# Reading a Nanobody Interface, One Substitution at a Time

The target is a Gfa-like protein from Gammaproteobacteria, possibly one domain of it: MPTTIKGRCLCGSVEFELEDRFENFYFCYCEQCRKVTGSSHASNAITDKHNLTWLKGDDLVVRFDHPEGSFSKVFCSRCGSGLPHESQNGTDLVVPVGSLDSAPSLSPTAQIFSAEKTKWFNEGISAPEYKGFKTIK

The starting binder is a nanobody: DVQLVESGGGVVQPGGSLRLSCVASGYTFSEYPMGWYRQAPGKEREKVAHINLAGSTFYADSAKGRFTISRDESKNTVYLQMNSLRPEDTAAYYCRAGGGGYGDDYWGQGTLVTVSS

Folding the sequences together gives this model.
Amino acid sequence: MPTTIKGRCLCGSVEFELEDRFENFYFCYCEQCRKVTGSSHASNAITDKHNLTWLKGDDLVVRFDHPEGSFSKVFCSRCGSGLPHESQNGTDLVVPVGSLDSAPSLSPTAQIFSAEKTKWFNEGISAPEYKGFKTIK
Amino acid sequence: DVQLVESGGGVVQPGGSLRLSCVASGYTFSEYPMGWYRQAPGKEREKVAHINLAGSTFYADSAKGRFTISRDESKNTVYLQMNSLRPEDTAAYYCRAGGGGYGDDYWGQGTLVTVSS
Repeated sequence: MPTTIKGRCLCGSVEFELEDRFENFYFCYCEQCRKVTGSSHASNAITDKHNLTWLKGDDLVVRFDHPEGSFSKVFCSRCGSGLPHESQNGTDLVVPVGSLDSAPSLSPTAQIFSAEKTKWFNEGISAPEYKGFKTIK
Repeated sequence: DVQLVESGGGVVQPGGSLRLSCVASGYTFSEYPMGWYRQAPGKEREKVAHINLAGSTFYADSAKGRFTISRDESKNTVYLQMNSLRPEDTAAYYCRAGGGGYGDDYWGQGTLVTVSS
């Protein structure tokens, strides 16, 4: 039986759970994904539309559908954190993996829209790593 | 533009086997995960099998151990091998190319599978 994974928004007002049975896991570099995350990419895992249970705060969940009909975002109205959404075609649940409290068992399966990847992403992954902002002498 | 054409459906007795084929055209085949869905009269379309871009396969509980999805990129074709067929497998079977809200989803017109004595 699949493991249950819990998730939440940053402020904790919205909580949900789902089963760890993802079939796709993408890093998406498209402009829309960069705009909605404020990041180099979105990290989304895909499961079926029925694999979502809201535990708390579903009345605070807001949905945005891009007027051109190809993009959706769901988020907490209090803190703006991305949350799972049903795809516009009604068959899939798209889960921002950063909203999960534990990692899905599925590893990233593809990088999509990679031609739209920013130069600073590649520069960033090559930058020196630090454990925090502490200076090590 | 991707077009999908299913074939291989038919009438078969319980316990029998069928192999469905889905031929893709439009040369974007390798950039989409592929799946098989089915819809019986009066019911919602349900996922039966899925193969992701990494080649991993996933099955509905009703299909596990009996059905096998595979793809042949050289022929732009995805297959569903259906063994140990049961009357409840009777449905129209549809091929899907798509990745969960990213880009367009493409569906075939369907192929009918009837399992009866």

Residues are numbered sequentially along each chain, not by an antibody scheme. Nobody has measured binding here: every structure and every effect below comes from a structure prediction model.

The starting nanobody is modelled against a site with two characters. One part is acidic, with the target's Glu23 facing Lys47 and His50 of the binder, and its Asp92 facing Arg96. The other is greasier, where the binder's Tyr102 settles among the target's Tyr26, Cys28, Cys33 and Ile112 and hydrogen-bonds to Asn44. CDR2 adds Asn52, Leu53, Ala54 and Phe58 along one edge.

## R96Y and G101A

In CDR3, Arg96 forms a salt bridge with the target's Asp92 and a hydrogen bond to its Thr91, while Gly101 lightly touches Ser70, Ser87 and Asp92. What happens when they become tyrosine and alanine?

The pair is predicted to be deleterious, so neither substitution is kept. The model places neither new side chain reliably. Added bulk at Gly101, close to the target, may contribute, but the two effects cannot be separated.

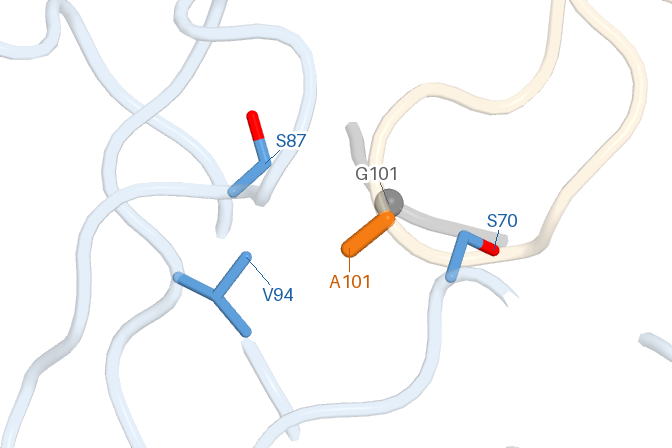
Close-up of G101A, with the old side chain in gray, the new one in orange and the target's Ser70, Ser87 and Val94 in blue. Only one of the repeated predictions is pictured each time, with dashes for its possible hydrogen bonds; the text counts only contacts that most of the models share.

## L53T and D105Q

CDR2's Leu53 rests against the target's Ala110. CDR3's Asp105 hydrogen-bonds to Asn89 but lies near Asp92, a like charge. Does a smaller, more polar residue at 53, with a neutral one at 105, help?

The modelled interaction gets weaker, and the best design so far stays as it is. The new contacts are too uncertain to read. Threonine offers Ala110 less greasy surface than leucine, which may be part of the cause.

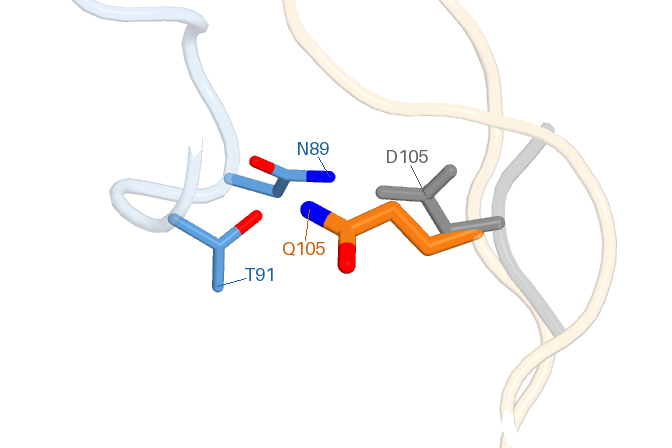
Close-up of D105Q, laid onto the earlier design's pose, with the target's Asn89 and Thr91.

## H50R and D105Y

His50, in CDR2, packs against the target's Glu23 and hydrogen-bonds to Asn24; Asp105 still holds Asn89. Could arginine at 50 exploit the acidic neighbour while tyrosine replaces the aspartate?

This step, too, is predicted to be deleterious, and it is dropped. Neither new residue has a dependable position. Charge alone would favour arginine beside Glu23, so the contacts leave the result unexplained.

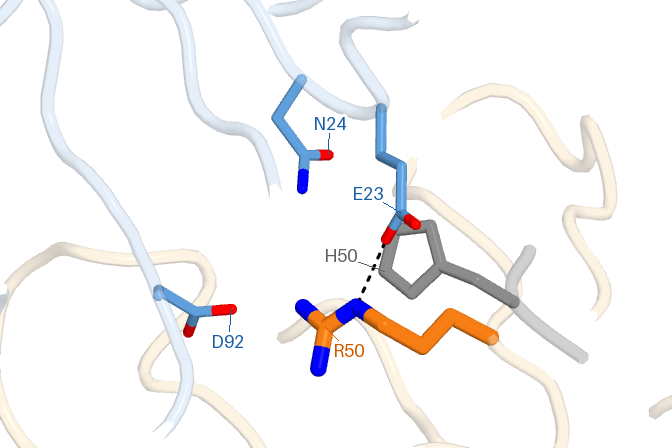
Close-up of H50R, with the target's Glu23, Asn24 and Asp92.

## H50Y and R96Q

The same His50 contacts are at stake, together with Arg96's salt bridge to the target's Asp92. Can tyrosine and glutamine stand in?

The double substitution is predicted to be neutral, and the best design so far is unchanged. Tyr50 packs on the target's Glu23 and Asn24 and keeps a hydrogen bond to Asn24. Gln96 finds no lasting partner, but the binder's Lys47 now forms a salt bridge with Asp92, which may offset the lost charge.

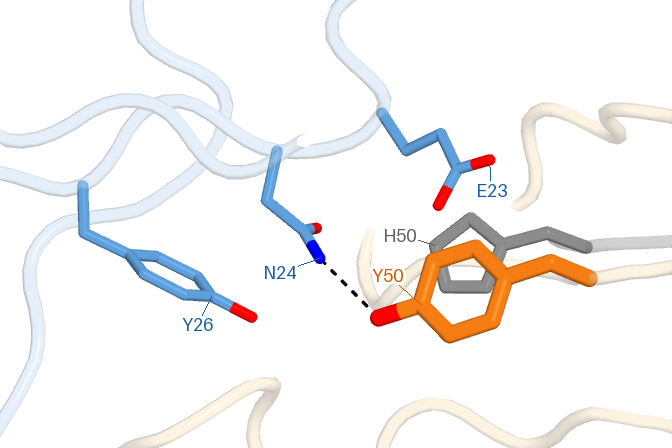
Close-up of H50Y, with the target's Glu23, Asn24 and Tyr26.

## P33I and G99A

Pro33, in CDR1, grazes the target's Asn24 and Tyr26; Gly99, in CDR3, grazes Tyr26 and Ile46. Do slightly larger nonpolar side chains in place of the two gain anything?

The pair is predicted to be strongly deleterious and is not carried forward. No trustworthy contacts emerge for either residue. Proline is unusually rigid, so losing it may disturb the shape of CDR1.

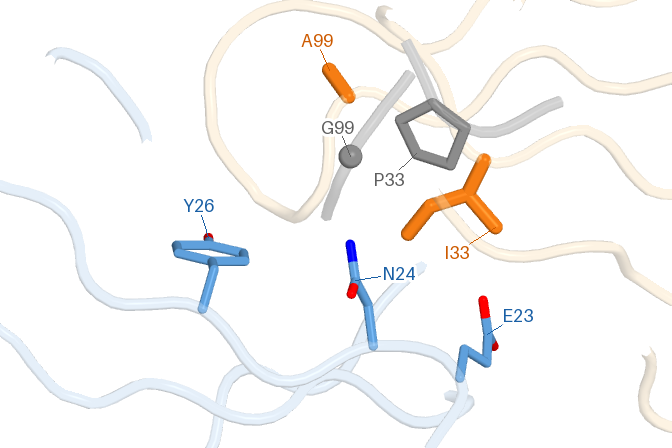
Close-up of P33I and G99A, with the target's Glu23, Asn24 and Tyr26.

## P33S and N52L

Pro33 is in play again, now with CDR2's Asn52, whose side chain hydrogen-bonds to the backbone of the target's Glu23 and packs on Thr109. What if they become serine and leucine?

The modelled interaction gets much weaker, and both changes are discarded. The new arrangement is unclear. Leucine's side chain cannot hydrogen-bond to Glu23's backbone, a likely part of the loss, though the serine may share the blame.

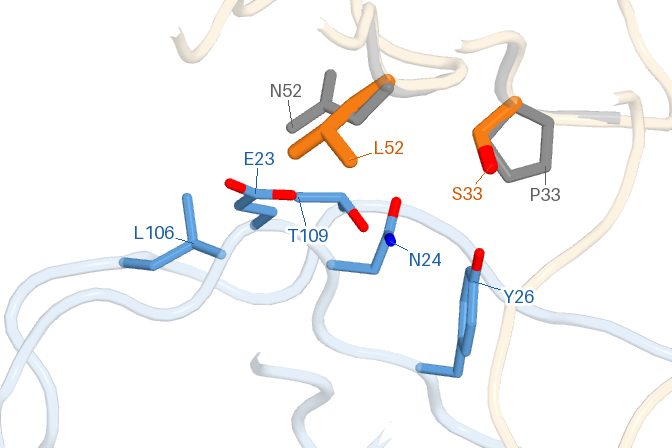
Close-up of N52L and P33S, laid onto the earlier design's pose, with the target's Glu23, Asn24, Tyr26, Leu106 and Thr109.

## N52Y and F58L

Asn52 keeps its contacts with the target's Glu23 and Thr109, and nearby Phe58 also packs on Glu23. How does the edge respond to tyrosine at 52 and leucine at 58?

A large loss is predicted, and the best design so far remains in place. Neither residue's new contacts can be trusted. Tyrosine is much bulkier than asparagine and may not fit in its place, but this pairing does not show which substitution does the harm.

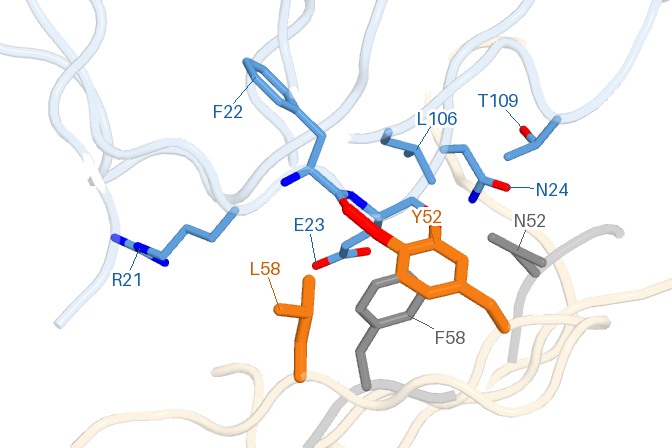
Close-up of N52Y and F58L, with the target's Arg21, Phe22, Glu23, Asn24, Leu106 and Thr109.

## A54T and G100R

CDR2's Ala54 packs on the target's Thr109, and CDR3's Gly100 brushes Ile46 and Asp92. Would threonine and a long, positively charged arginine do more?

Together they are predicted to be strongly deleterious, and neither is retained. The model settles on no clear pose for them. Arginine's charge might suit Asp92, but its size may be too much where glycine sits so close to the target.

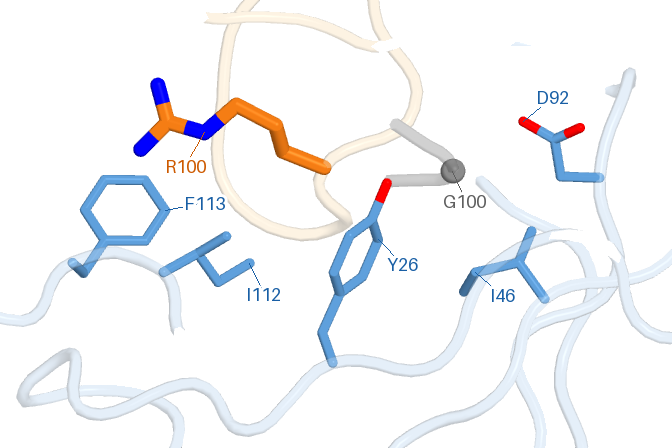
Close-up of G100R, laid onto the earlier design's pose, with the target's Tyr26, Ile46, Asp92, Ile112 and Phe113.

## S56Q and G99W

Ser56, in CDR2, has no lasting contact with the target, and Gly99 only skims Tyr26 and Ile46. What do glutamine and a large aromatic tryptophan bring?

The pair is predicted to be strongly beneficial, and both substitutions enter the best design so far. Trp99 packs on the target's Tyr26 and Ile112, and its backbone hydrogen-bonds to Tyr26. Gln56 makes only light contact with Leu106 and Thr109. Leu53 lets go of Ala110, while Tyr37 and Arg96 now pack on Thr91. Tryptophan's broad nonpolar surface probably suits this greasy patch, though the pair was not split.

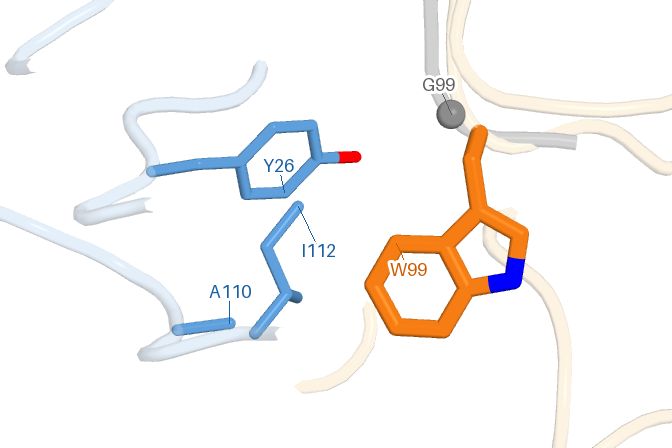
Close-up of G99W, with the target's Tyr26, Ala110 and Ile112.

## F58L

Phe58 packs on the target's Glu23. With nothing else altered, is leucine a better or worse neighbour?

Leucine is predicted to be beneficial, and it joins the best design so far. Leu58 reaches both Arg21 and Glu23 of the target; elsewhere, Pro33 now packs on Asn24 and Tyr102 on Ile46. The smaller, flexible side chain may simply fit better, and here the gain belongs to one substitution.

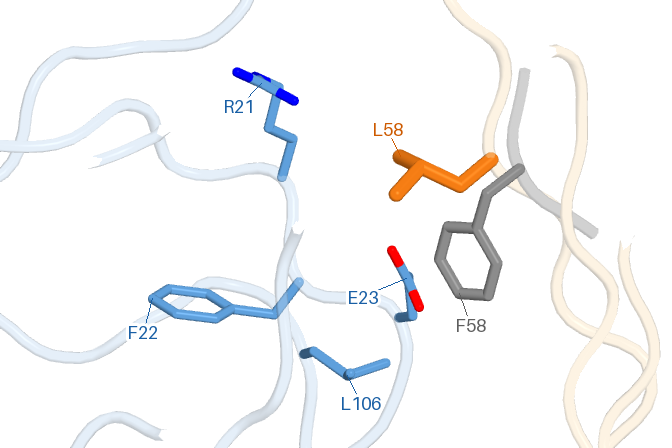
Close-up of F58L, with the target's Arg21, Phe22, Glu23 and Leu106.

## L58F and D104L

Leu58 touches the target's Arg21 and Glu23, whereas CDR3's Asp104 has no steady partner. What follows from restoring phenylalanine and making 104 greasy?

The modelled interaction weakens, so Leu58 and Asp104 both stay. Phe58 keeps Glu23 but loses Arg21. Leu104 gains the target's Phe113, yet Tyr102 gives up Tyr26 and Cys28. Phenylalanine again looks like the poorer fit at 58, though D104L may contribute.

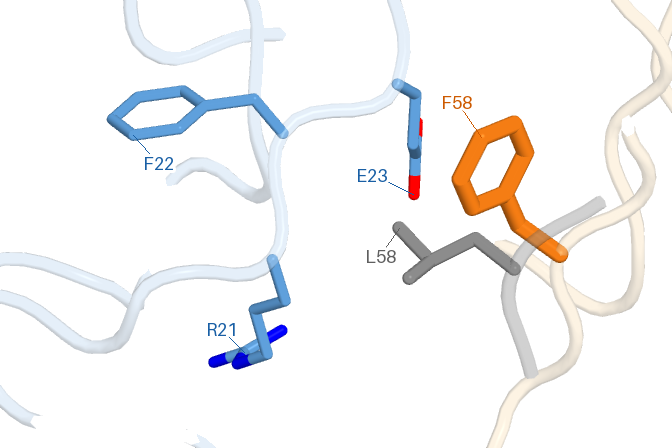
Close-up of L58F, with the target's Arg21, Phe22 and Glu23.

## P33W and N52S

Pro33 now packs on the target's Asn24, and Asn52 still hydrogen-bonds to Glu23's backbone. Can a big aromatic at 33 and a small polar residue at 52 replace them?

The prediction is strongly deleterious, and the best design so far keeps both originals. The replacements' contacts are unresolved. Serine is polar but shorter than asparagine, so it may not reach Glu23 as well; tryptophan's share is unknown.

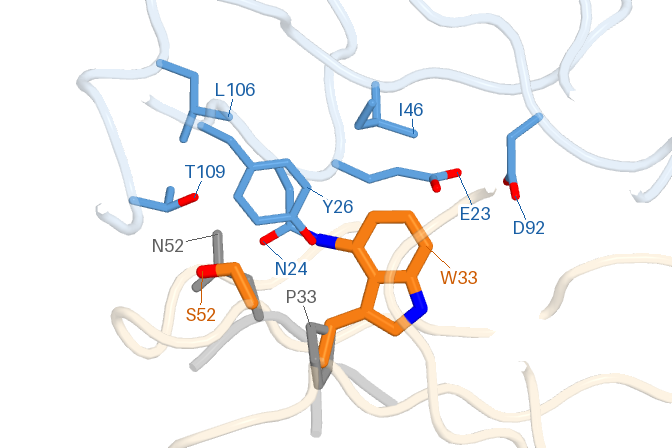
Close-up of P33W and N52S, with the target's Glu23, Asn24, Tyr26, Ile46, Asp92, Leu106 and Thr109.

## A54L and G55D

In the current model, neither Ala54 nor Gly55, side by side in CDR2, holds a steady contact with the target. What do leucine and aspartate change?

They are predicted to be beneficial as a pair, and both are carried forward. Leu54 packs on the target's Thr109, while Asp55 still touches nothing consistently. The larger nonpolar side chain at 54 may account for the gain, but Asp55's part is untested.

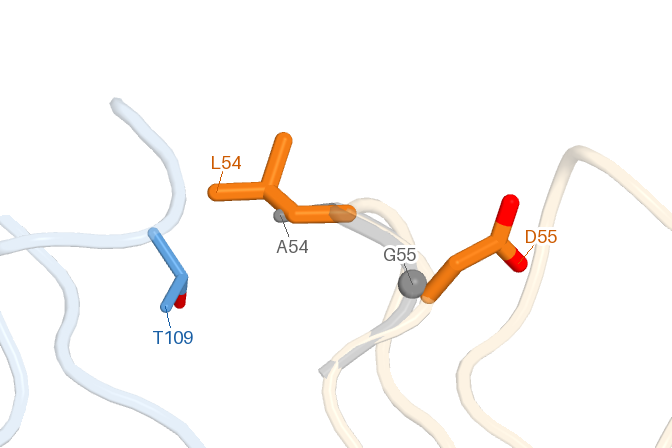
Close-up of A54L and G55D, with the target's Thr109.

## G100L and D105A

Gly100 lightly touches the target's Ile46, Asp92 and Val94, and Asp105 hydrogen-bonds to Asn89 despite nearby Asp92. Is it worth filling the first position and removing the charge at the second?

A large deleterious effect is predicted, and neither substitution is adopted. Leu100 does pack on Ile46, but Ala105 has no steady contact, and Trp99's backbone loses its hydrogen bond to Tyr26. Bulk at 100 may push the loop out of place, although alanine also forfeits the bond to Asn89.

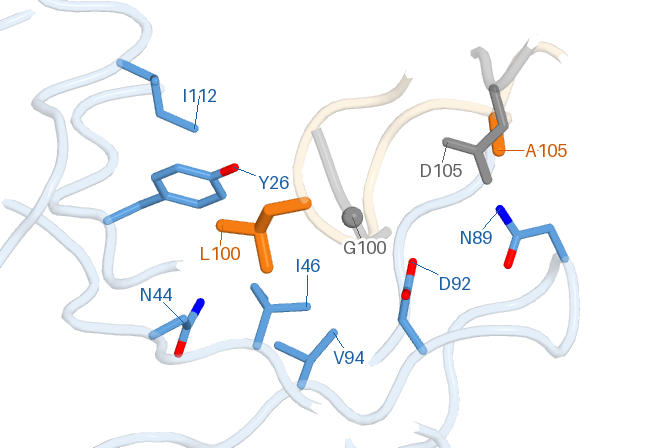
Close-up of G100L and D105A, with the target's Tyr26, Asn44, Ile46, Asn89, Asp92, Val94 and Ile112.

## R96N

Arg96 packs on the target's Thr91 and forms a salt bridge with Asp92. Tested alone, how much does its replacement by asparagine matter?

The substitution is predicted to be neutral, and Arg96 stays. Asn96 makes no steady contact, and the backbone hydrogen bonds from Trp99 to Tyr26 and from Gly101 to Asp92 disappear. In exchange, Lys47 forms a salt bridge with Asp92 and His50 hydrogen-bonds to Asn24. Lys47's positive charge may again compensate.

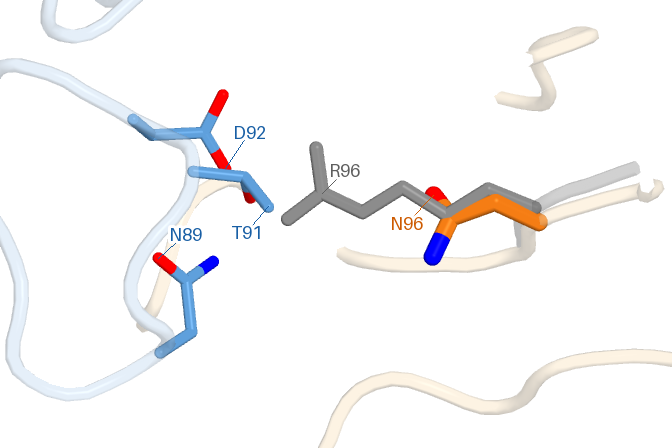
Close-up of R96N, with the target's Asn89, Thr91 and Asp92.

## The design that results

The overall best design is the one reached with A54L and G55D, which also carries S56Q, G99W and F58L. Its modelled interaction is much stronger than the starting design's: DVQLVESGGGVVQPGGSLRLSCVASGYTFSEYPMGWYRQAPGKEREKVAHINLLDQTLYADSAKGRFTISRDESKNTVYLQMNSLRPEDTAAYYCRAGWGGYGDDYWGQGTLVTVSS

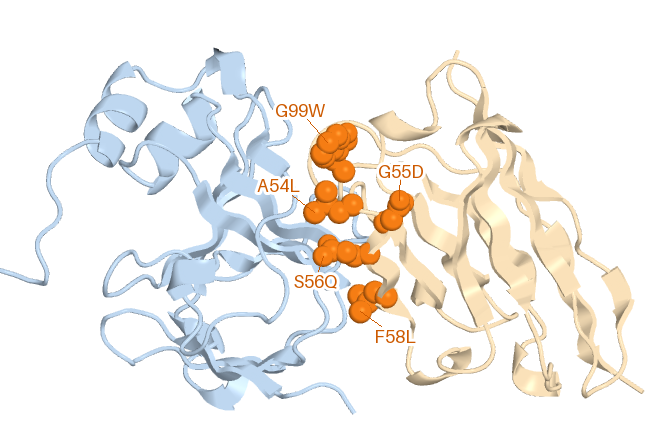
The whole final complex, with the target in pale blue, the binder in pale orange and the side chains that differ from the start as orange spheres.

## What this target wants from a binder

The predictions favor a large aromatic at 99, alongside Tyr102, to cover the greasy patch around the target's Tyr26 and Ile112; tryptophan's gain came together with S56Q. At 58, leucine is preferred to phenylalanine, the clearest lesson because F58L was tested alone. Leucine at 54 looks useful against Thr109, with Asp55's role open.

Asn52 is best left as a polar residue of its own size: leucine, tyrosine and serine all accompany large predicted losses. Pro33 also appears worth keeping, since isoleucine, serine and tryptophan fare as badly, though always with a partner substitution. Bulk at Gly100 is best avoided, on the same paired evidence.

The acidic side of the target suits positive charge, but not at one fixed point: Arg96 can become asparagine without predicted cost, perhaps because Lys47 can reach Asp92. Asp105 seems awkward beside Asp92, yet no step that replaces it helps, so its hydrogen bond to Asn89 is a sensible one to keep.